Designing a minibinder against the ImmR regulator

How does a small protein hold on to a long helix whose leucines and valines lie among arginines, lysines and glutamates? It has to cover the greasy side chains while leaving the charged ones access to water or a partner. That is the problem posed by our site on the HTH-type transcriptional regulator ImmR from Rhodobacterales.

Here is the target, which may be one domain of the full protein: MTAETQNDWYDPEATTFGDRLAGAREAAGMTQKQMAQRLGVKLKTLQGWEDDVTEPRANKLSTISGLLNVSLRWLLMAEGDGPDAPTDAAEDADVTALVTEIRALRTQVVGTAERLGLLEKKLRKALQDRV

We start from this minibinder of three helices and 94 residues: SMALVRLARALERFGEKLDEIEEDLEAGNIPNEVIDEFMEAVDNFIEQYKAVIRRFGGDGHFPFVIQFLKRDLERVQELRDILEEFFEEYIRLR

Predicted structure:
């Protein structure tokens, strides 16, 4: 799937497990504290999952999938049915559009930062070759 | 949002100046003016990126997205500082 067919936010090439977890949690209207409480885990544990520091075990993944009403396949692989965008208030639609725009710009920033890293390596080599 | 428009424009200029630096480095000479314009474009980009983070990073609905933006900014700032040191040495040695 290409970024042009979906919002970049949930593009599997541009999102991690933690990104999808946080997105699904926000779509369900929960703070990290509320979700951690419902899951019976510490807040730092949930933050670690959303920051891609750790991954939940399979039994927690099943609970998360049910709590957030997303398929396990979407949560793990960005495939299949993710959080549905309801036909709710314009404020929610405005927030979703804004997040999508920020995400698209971030994708460009990450690409440009990679080029900046390559430039650093080239310049370092050029300086080394000058004795 | 105007903050996002300004960031997009800063990113475009950053990319253009990066193209110039890459071409001049491959040609074996980067003029001082090209280096200065590049560093100005990077600094303006960082400023606009910080402005977006401030705009949407308060008690807003974007804590996760803002966390990613802050991580990206830290990486760009580190690279900016490293490149500044290397460009200073590059100018000194030629």
């Amino acid at each position: 799937m290409t970024a042009e067919t979906q919002n970049d936010w949930y593009d599997p090439e541009a999102t991690t497990f933690g990104d999808r977890l946080a997105g699904a949690r926000e779509a369900a209207g929960m703070t990290q504290k509320q979700m951690a409480q419902r899951l019976g885990v510490k807040l730092k544990t949930l933050q670690g999952w959303e920051d891609d520091v750790t991954e939940p075990r399979a039994n927690k993944l099943s609970t998360i999938s049910g709590l957030l009403n997303v398929s396990l396949r979407w949560l793990l692989m960005a495939e299949g049915d993710g959080p549905d965008a309801p036909t709710d208030a314009a404020e929610d639609a405005d927030v979703t559009a804004l997040v999508t725009e920020i995400r698209a710009l971030r994708t460009q920033v990450v690409g440009t930062a990679e080029r900046l890293g390559l430039l650093e390596k080239k310049l370092r080599k050029a300086l080394q070759d000058r004795v | 949002s105007m903050a996002l428009v300004r960031l997009a424009r800063a990113l475009e200029r950053f990319g253009e100046k990066l193209d110039e630096i890459e071409e001049d480095l491959e040609a074996g000479n980067i003029p001082n003016e090209v280096i200065d314009e590049f560093m100005e474009a990077v600094d303006n980009f960082i400023e606009q990126y910080k402005a977006v983070i401030r705009r949407f990073g308060g008690d807003g609905h974007f804590p996760f997205v803002i966390q990613f933006l802050k991580r990206d900014l830290e990486r760009v700032q580190e690279l900016r500082d490293i490149l500044e040191e290397f460009f200073e040495e590059y100018i000194r040695l030629r």

Nothing here is measured in a lab: the structures are computed, and each effect is judged by how a structure prediction model rates the interface. Every swap is made in the binder, on the best design so far, and is carried forward only if the prediction improves.

Design 1. We swap leucine 18 to glutamate in the first helix, and predicted binding is weaker. The leucine rests against the target's Arg115 and Leu119, whereas with glutamate the model cannot place the binder reliably. An acid near an arginine may sound attractive, but the cost of burying a charge beside a leucine probably outweighs any pairing. Leu18 stays.

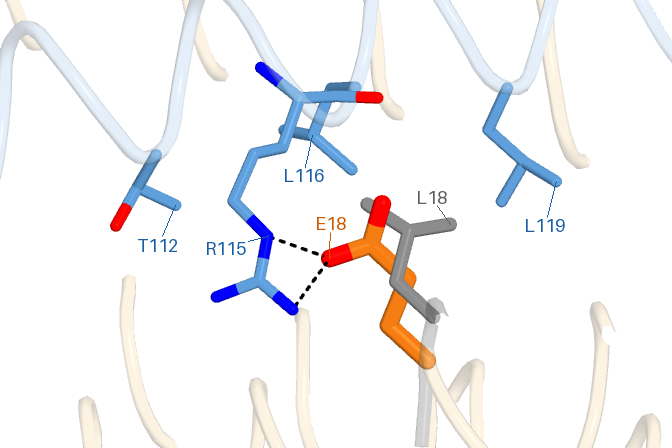
Leucine 18 to glutamate, with the old side chain in gray, the new one in orange, and target residues Thr112, Arg115, Leu116 and Leu119 in blue. Each close-up shows one of several predicted models, with close polar atoms joined by dashes; the text follows the consensus of the predictions, so the two can differ.

Design 2. Changing histidine 61 to lysine, in the loop before the third helix, has a neutral predicted effect. The histidine only grazes the target's Glu26, and the lysine only grazes its Val95. Two contacts elsewhere drop out, but neither side chain seems to contribute much here.

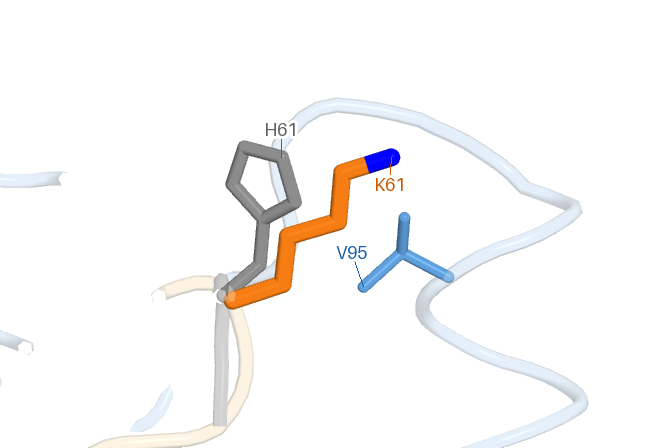
Histidine 61 to lysine beside target Val95, with the old binder laid onto the new pose.

Design 3. In the third helix, arginine 75 to alanine leaves predicted binding about the same. The arginine brushes the target's Ala113, and the alanine has no lasting contact. When so much side chain can go without a penalty, it is probably doing little for the interface.

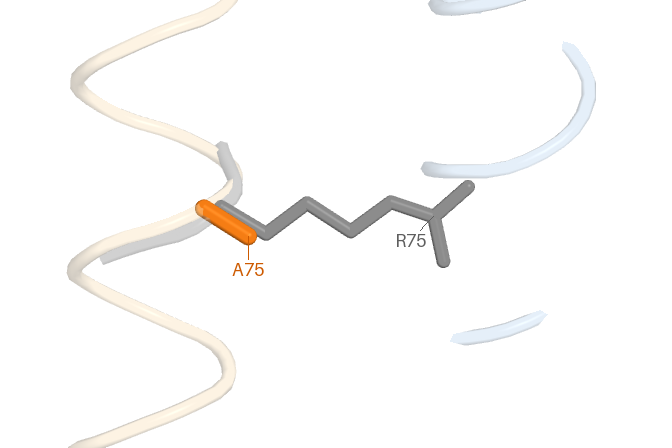
Arginine 75 to alanine, with the old binder overlaid on the new pose and no target residue near enough to draw.

Design 4. One turn away, we swap arginine 71 to histidine, and the prediction is essentially unchanged. Neither residue touches the target steadily. The binder shifts, and its Phe64 leaves the target's Trp9 and Asp19, which suggests that those contacts are dispensable.

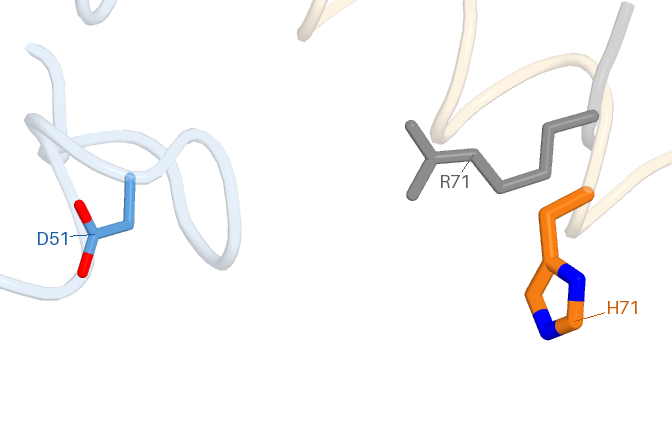
Arginine 71 to histidine, shown with target Asp51.

Design 5. Two swaps come together, glycine 28 to glutamine in a loop and leucine 83 to tryptophan in the third helix. The predicted effect is negative. Beforehand, Gly28 just reaches the target's Arg130, while Leu83 nestles against its Leu116, Leu119 and Glu120. Afterwards the model finds no convincing arrangement. Tryptophan may be too bulky for that space, or the loop may need glycine's flexibility, and this design cannot separate the two. Both swaps are dropped.

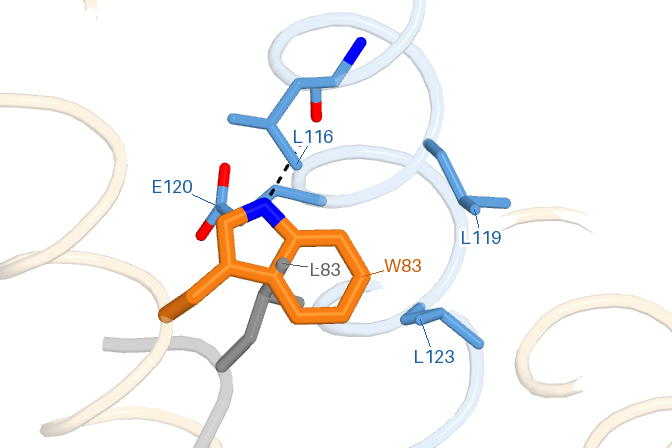
Leucine 83 to tryptophan among target Leu116, Leu119, Glu120 and Leu123.

Design 6. We swap proline 63 to arginine at the start of the third helix, and predicted binding is stronger. The proline skims the target's Glu26, the arginine has no steady partner, and the binder's Phe56 and Phe64 each lose a contact. None of that explains the gain, which might instead reflect a change in the local backbone. With Arg63, this becomes the best design so far.

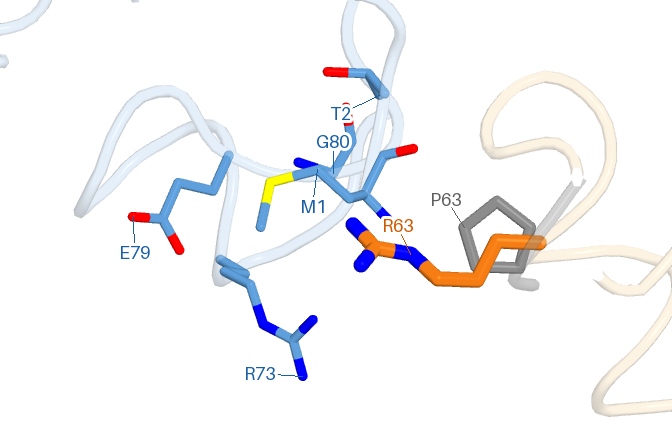
Proline 63 to arginine with target Met1, Thr2, Arg73, Glu79 and Gly80, the old binder overlaid on the new pose.

Design 7. Glycine 60 to lysine, in the neighboring loop, makes no real difference to predicted binding. Unlike the glycine, the lysine lightly touches the target's Glu26. The binder's Arg63 now forms a salt bridge with that glutamate but also approaches the target's Arg25, so attraction and repulsion may cancel. We keep the glycine.

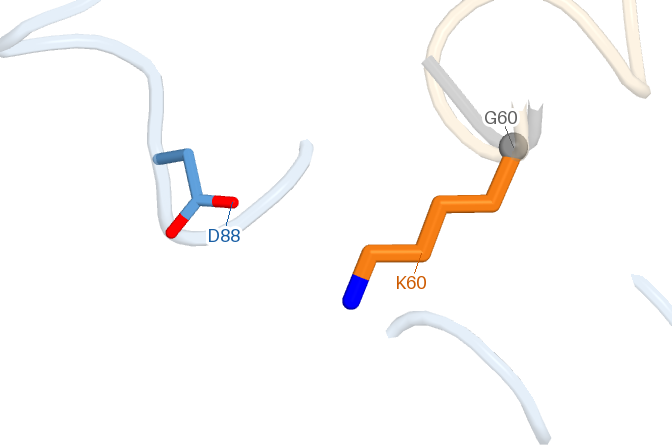
Glycine 60 to lysine with target Asp88, the old binder laid onto the new pose.

Design 8. For phenylalanine 68 to lysine, in the third helix, the predicted effect is positive. The ring lies against the target's Arg106, and so does the lysine, which brings two positive charges close together. Lysine can pack with its carbon chain while its tip reaches water, which may make this tolerable, but the contacts do not show why it is preferred. Lys68 is carried forward.

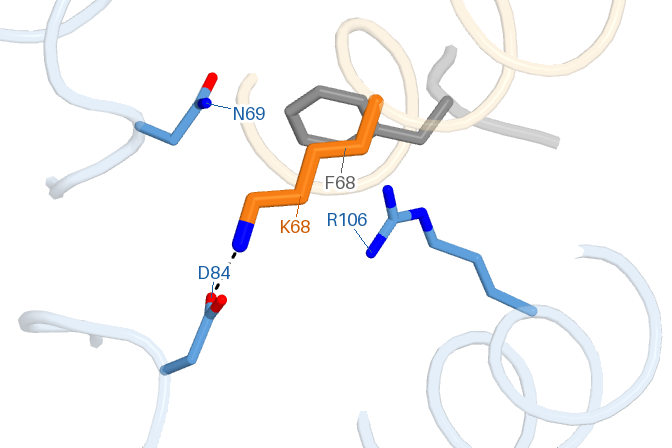
Phenylalanine 68 to lysine, shown with target Asn69, Asp84 and Arg106.

Design 9. Back in the loop, we swap phenylalanine 62 to tyrosine, and predicted binding holds level. Both rings cover the target's Val95, Leu98, Val99 and Ile102. The shared ring appears to do the work, with no evident benefit from the hydroxyl or from the contacts that the binder's Phe64 picks up.

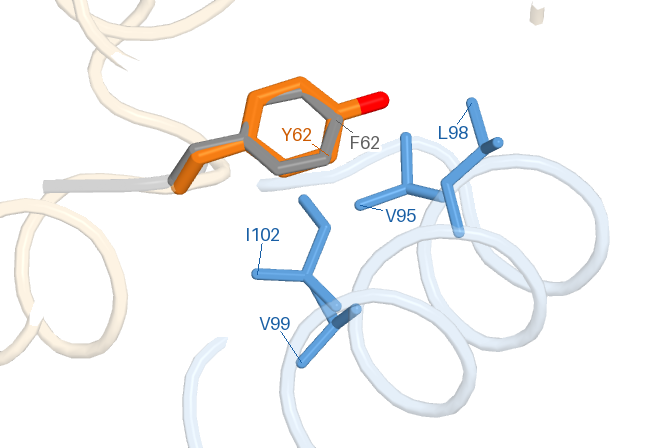
Phenylalanine 62 to tyrosine with target Val95, Leu98, Val99 and Ile102, the old binder overlaid on the new pose.

Design 10. Leucine 79 to methionine, midway along the third helix, is neutral in the prediction. Leucine meets the target's Leu116 and Gly117, while methionine keeps only Leu116. A flexible, greasy side chain of similar size seems an adequate substitute, though Leu79 stays.

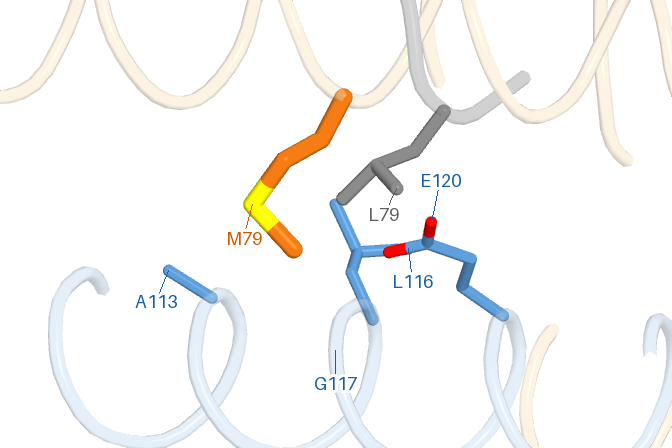
Leucine 79 to methionine beside target Ala113, Leu116, Gly117 and Glu120.

Design 11. Near the end of that helix we swap tyrosine 90 to histidine, with little change in predicted binding. Tyrosine lies against the target's Leu123, Leu127 and Arg130, with a backbone hydrogen bond to that arginine. The smaller histidine retains only Leu127. Contacts gained elsewhere, including a hydrogen bond from binder Gln67 to target Glu26, may compensate.

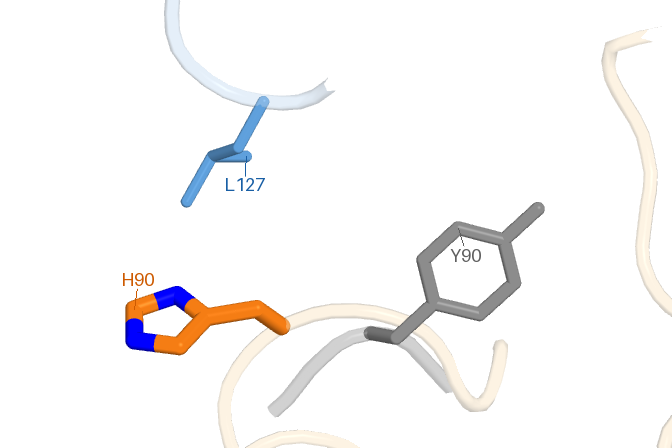
Tyrosine 90 to histidine beside target Leu127, the old binder laid onto the new pose.

Design 12. In the second helix we swap tyrosine 49 to lysine, and predicted binding is far weaker. Both side chains contact the target's Val109, although the binder's Leu69 now loses the target's Ile102. The likely trouble is a charge held in greasy surroundings, stripped of water and without a partner. A contact can survive even when its chemistry is unfavorable. The lysine is discarded.

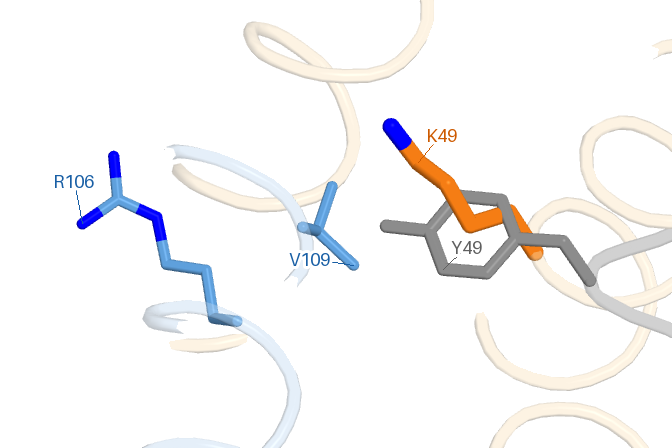
Tyrosine 49 to lysine, shown with target Arg106 and Val109.

Design 13. With phenylalanine 64 to isoleucine, early in the third helix, the prediction stays about where it is. In the best design so far the ring has no stable contact, while isoleucine settles against the target's Ala22 and Gly23. Touching this region, away from the main target helix, apparently adds little.

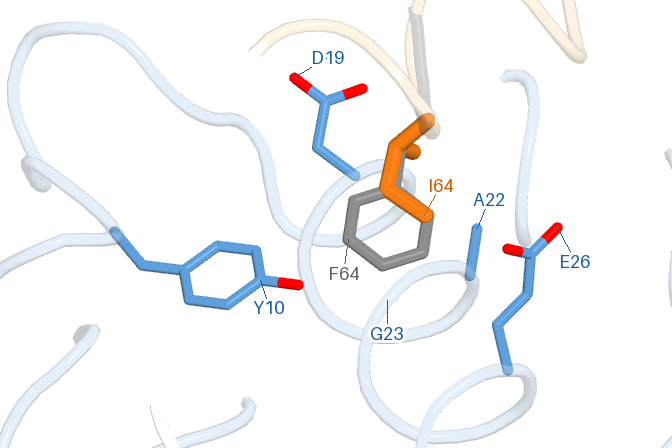
Phenylalanine 64 to isoleucine with target Tyr10, Asp19, Ala22, Gly23 and Glu26, the old binder overlaid on the new pose.

Design 14. We pair isoleucine 82 to asparagine, in the third helix, with arginine 94 to tyrosine at the binder's tail. The predicted effect is neutral. Asparagine keeps the isoleucine's contact with target Glu120 and adds a hydrogen bond. Tyrosine leans on and hydrogen-bonds to target Arg130, which the arginine scarcely reaches, while binder Tyr90 stops packing there. The new bonds may simply replace bonds to water, and neither swap is kept.

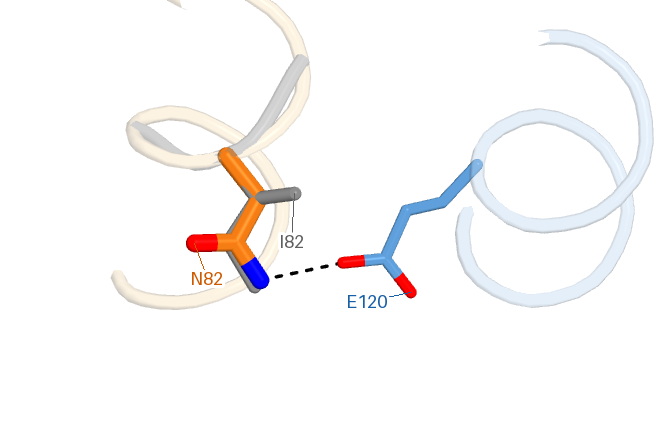
Isoleucine 82 to asparagine beside target Glu120, the old binder laid onto the new pose.

Design 15. In the second helix we swap tyrosine 49 to isoleucine, and predicted binding is stronger. Isoleucine touches the target's Val109 less than tyrosine does, but the surrounding packing changes. Binder Leu7 gains target Leu105 and Val109, and binder Phe45 gains target Thr112, while the binder's Leu11 and Leu69 each give up a contact. Taken with the lysine result, this suggests a position that prefers an uncharged side chain, with a compact one letting its neighbors close in. Ile49 joins the best design so far.

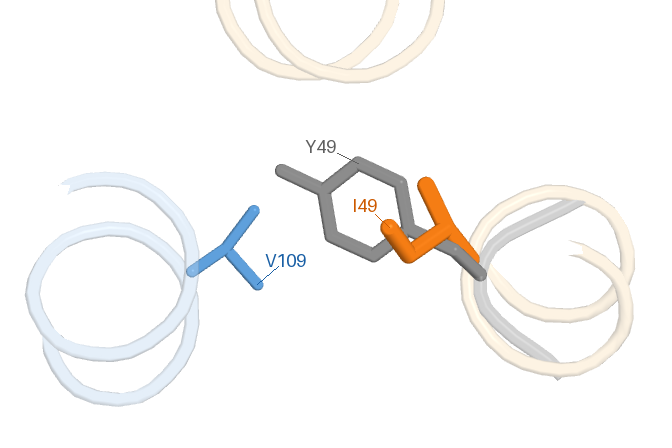
Tyrosine 49 to isoleucine beside target Val109, the old binder overlaid on the new pose.

Design 16. Glutamine 67 to arginine, in the third helix, leaves predicted binding much as before. A hydrogen bond to the target's Glu26 gives way to salt bridges with its Glu50 and Asp51, plus a hydrogen bond to the Glu50 backbone. The nearby positive charge of target Arg25 and some lost packing elsewhere may offset those gains. Gln67 remains.

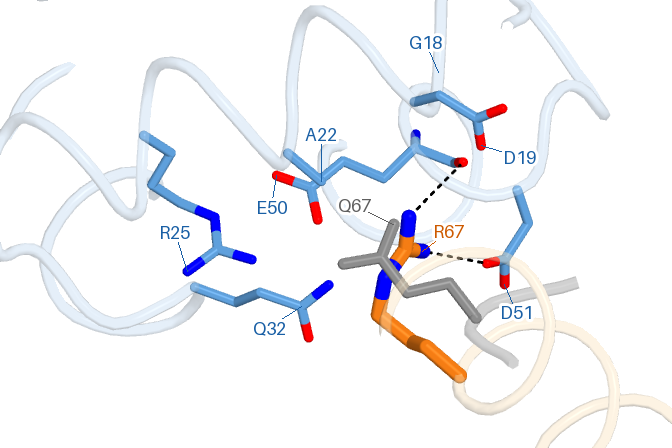
Glutamine 67 to arginine, with target residues including Arg25, Glu50 and Asp51.

Design 17. When we swap phenylalanine 45 to histidine in the second helix, the predicted effect is neutral. Packing against the target's Val109 and Thr112 is replaced by a hydrogen bond to that threonine, and other contacts rearrange. Histidine plausibly pays for its polarity by finding a partner, making this an even trade. We keep Phe45.

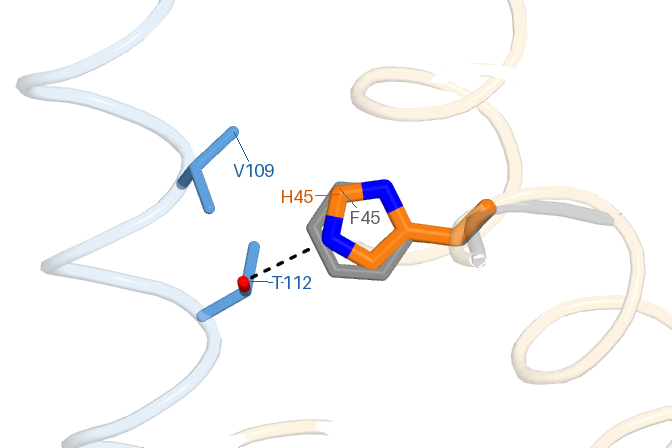
Phenylalanine 45 to histidine with target Val109 and Thr112, the old binder laid onto the new pose.

Design 18. We combine phenylalanine 14 to alanine in the first helix with phenylalanine 86 to leucine in the third, and the predicted effect is positive. Phe14 covers the target's Thr112 and Leu116, whereas alanine only brushes the threonine. Leu86 keeps the ring's contacts with target Glu120, Leu123, Arg124 and Leu127. Meanwhile the binder's Leu18, Ile49 and Val76 gain packing against target Leu116, Val109 and Ala113, respectively. Less bulk may let the helices seat more closely, but neither swap can be credited alone. Both are kept.

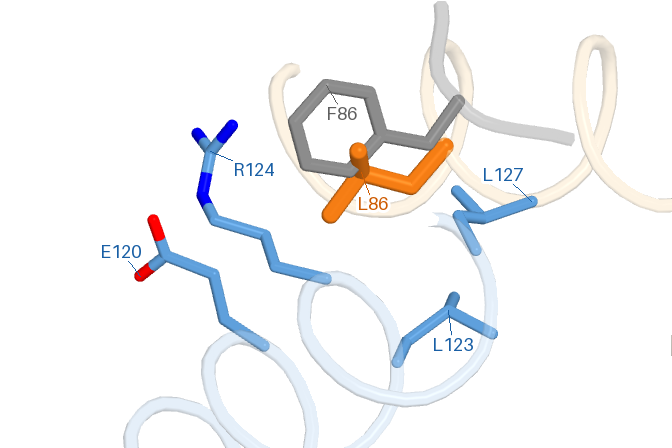
Phenylalanine 86 to leucine among target Glu120, Leu123, Arg124 and Leu127.

That design is the best overall, with far stronger predicted binding than the start and a confidently modelled interface. It carries Ala14, Ile49, Arg63, Lys68 and Leu86.

Here is its sequence: SMALVRLARALERAGEKLDEIEEDLEAGNIPNEVIDEFMEAVDNFIEQIKAVIRRFGGDGHFRFVIQKLKRDLERVQELRDILEELFEEYIRLR

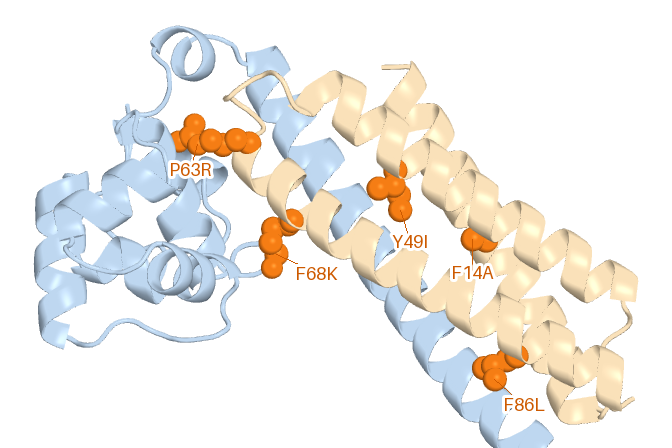
The whole final complex, with the target in pale blue, the binder in pale orange, and side chains that differ from the start as orange spheres.

So what does this target want? The predictions favor a continuous greasy surface along its helix. At one end, binder Leu4, Phe56, Phe62 and Val65 surround target Ile102. In the middle, binder Leu7, Leu11, Phe45, Ile49 and Leu69 gather around target Val109. Further on, binder Leu18, Ile21, Phe38, Leu79 and Leu83 cover target Leu116 and Leu119, and binder Leu25, Leu86, Phe87 and Tyr90 meet target Leu123. Acids line the edges, with binder Asp19 and Glu22 pairing with target Arg115, and binder Asp72 with target Arg106. Many of these positions are never varied, so their roles rest on the modelled structure.

Among the binder positions tested, the predictions favor compact hydrophobic side chains at 18 and 49, and smaller residues at 14 and 86 taken together. They also prefer arginine at 63 and lysine at 68, for unclear reasons. They tolerate tyrosine at 62, methionine at 79, and histidine at 45 or 90. They argue against glutamate at 18 and lysine at 49, probably because these bury a charge, and less certainly against extra bulk at 83. New hydrogen bonds and salt bridges at the rim bring no clear predicted gain, so the fit of the greasy face deserves attention first.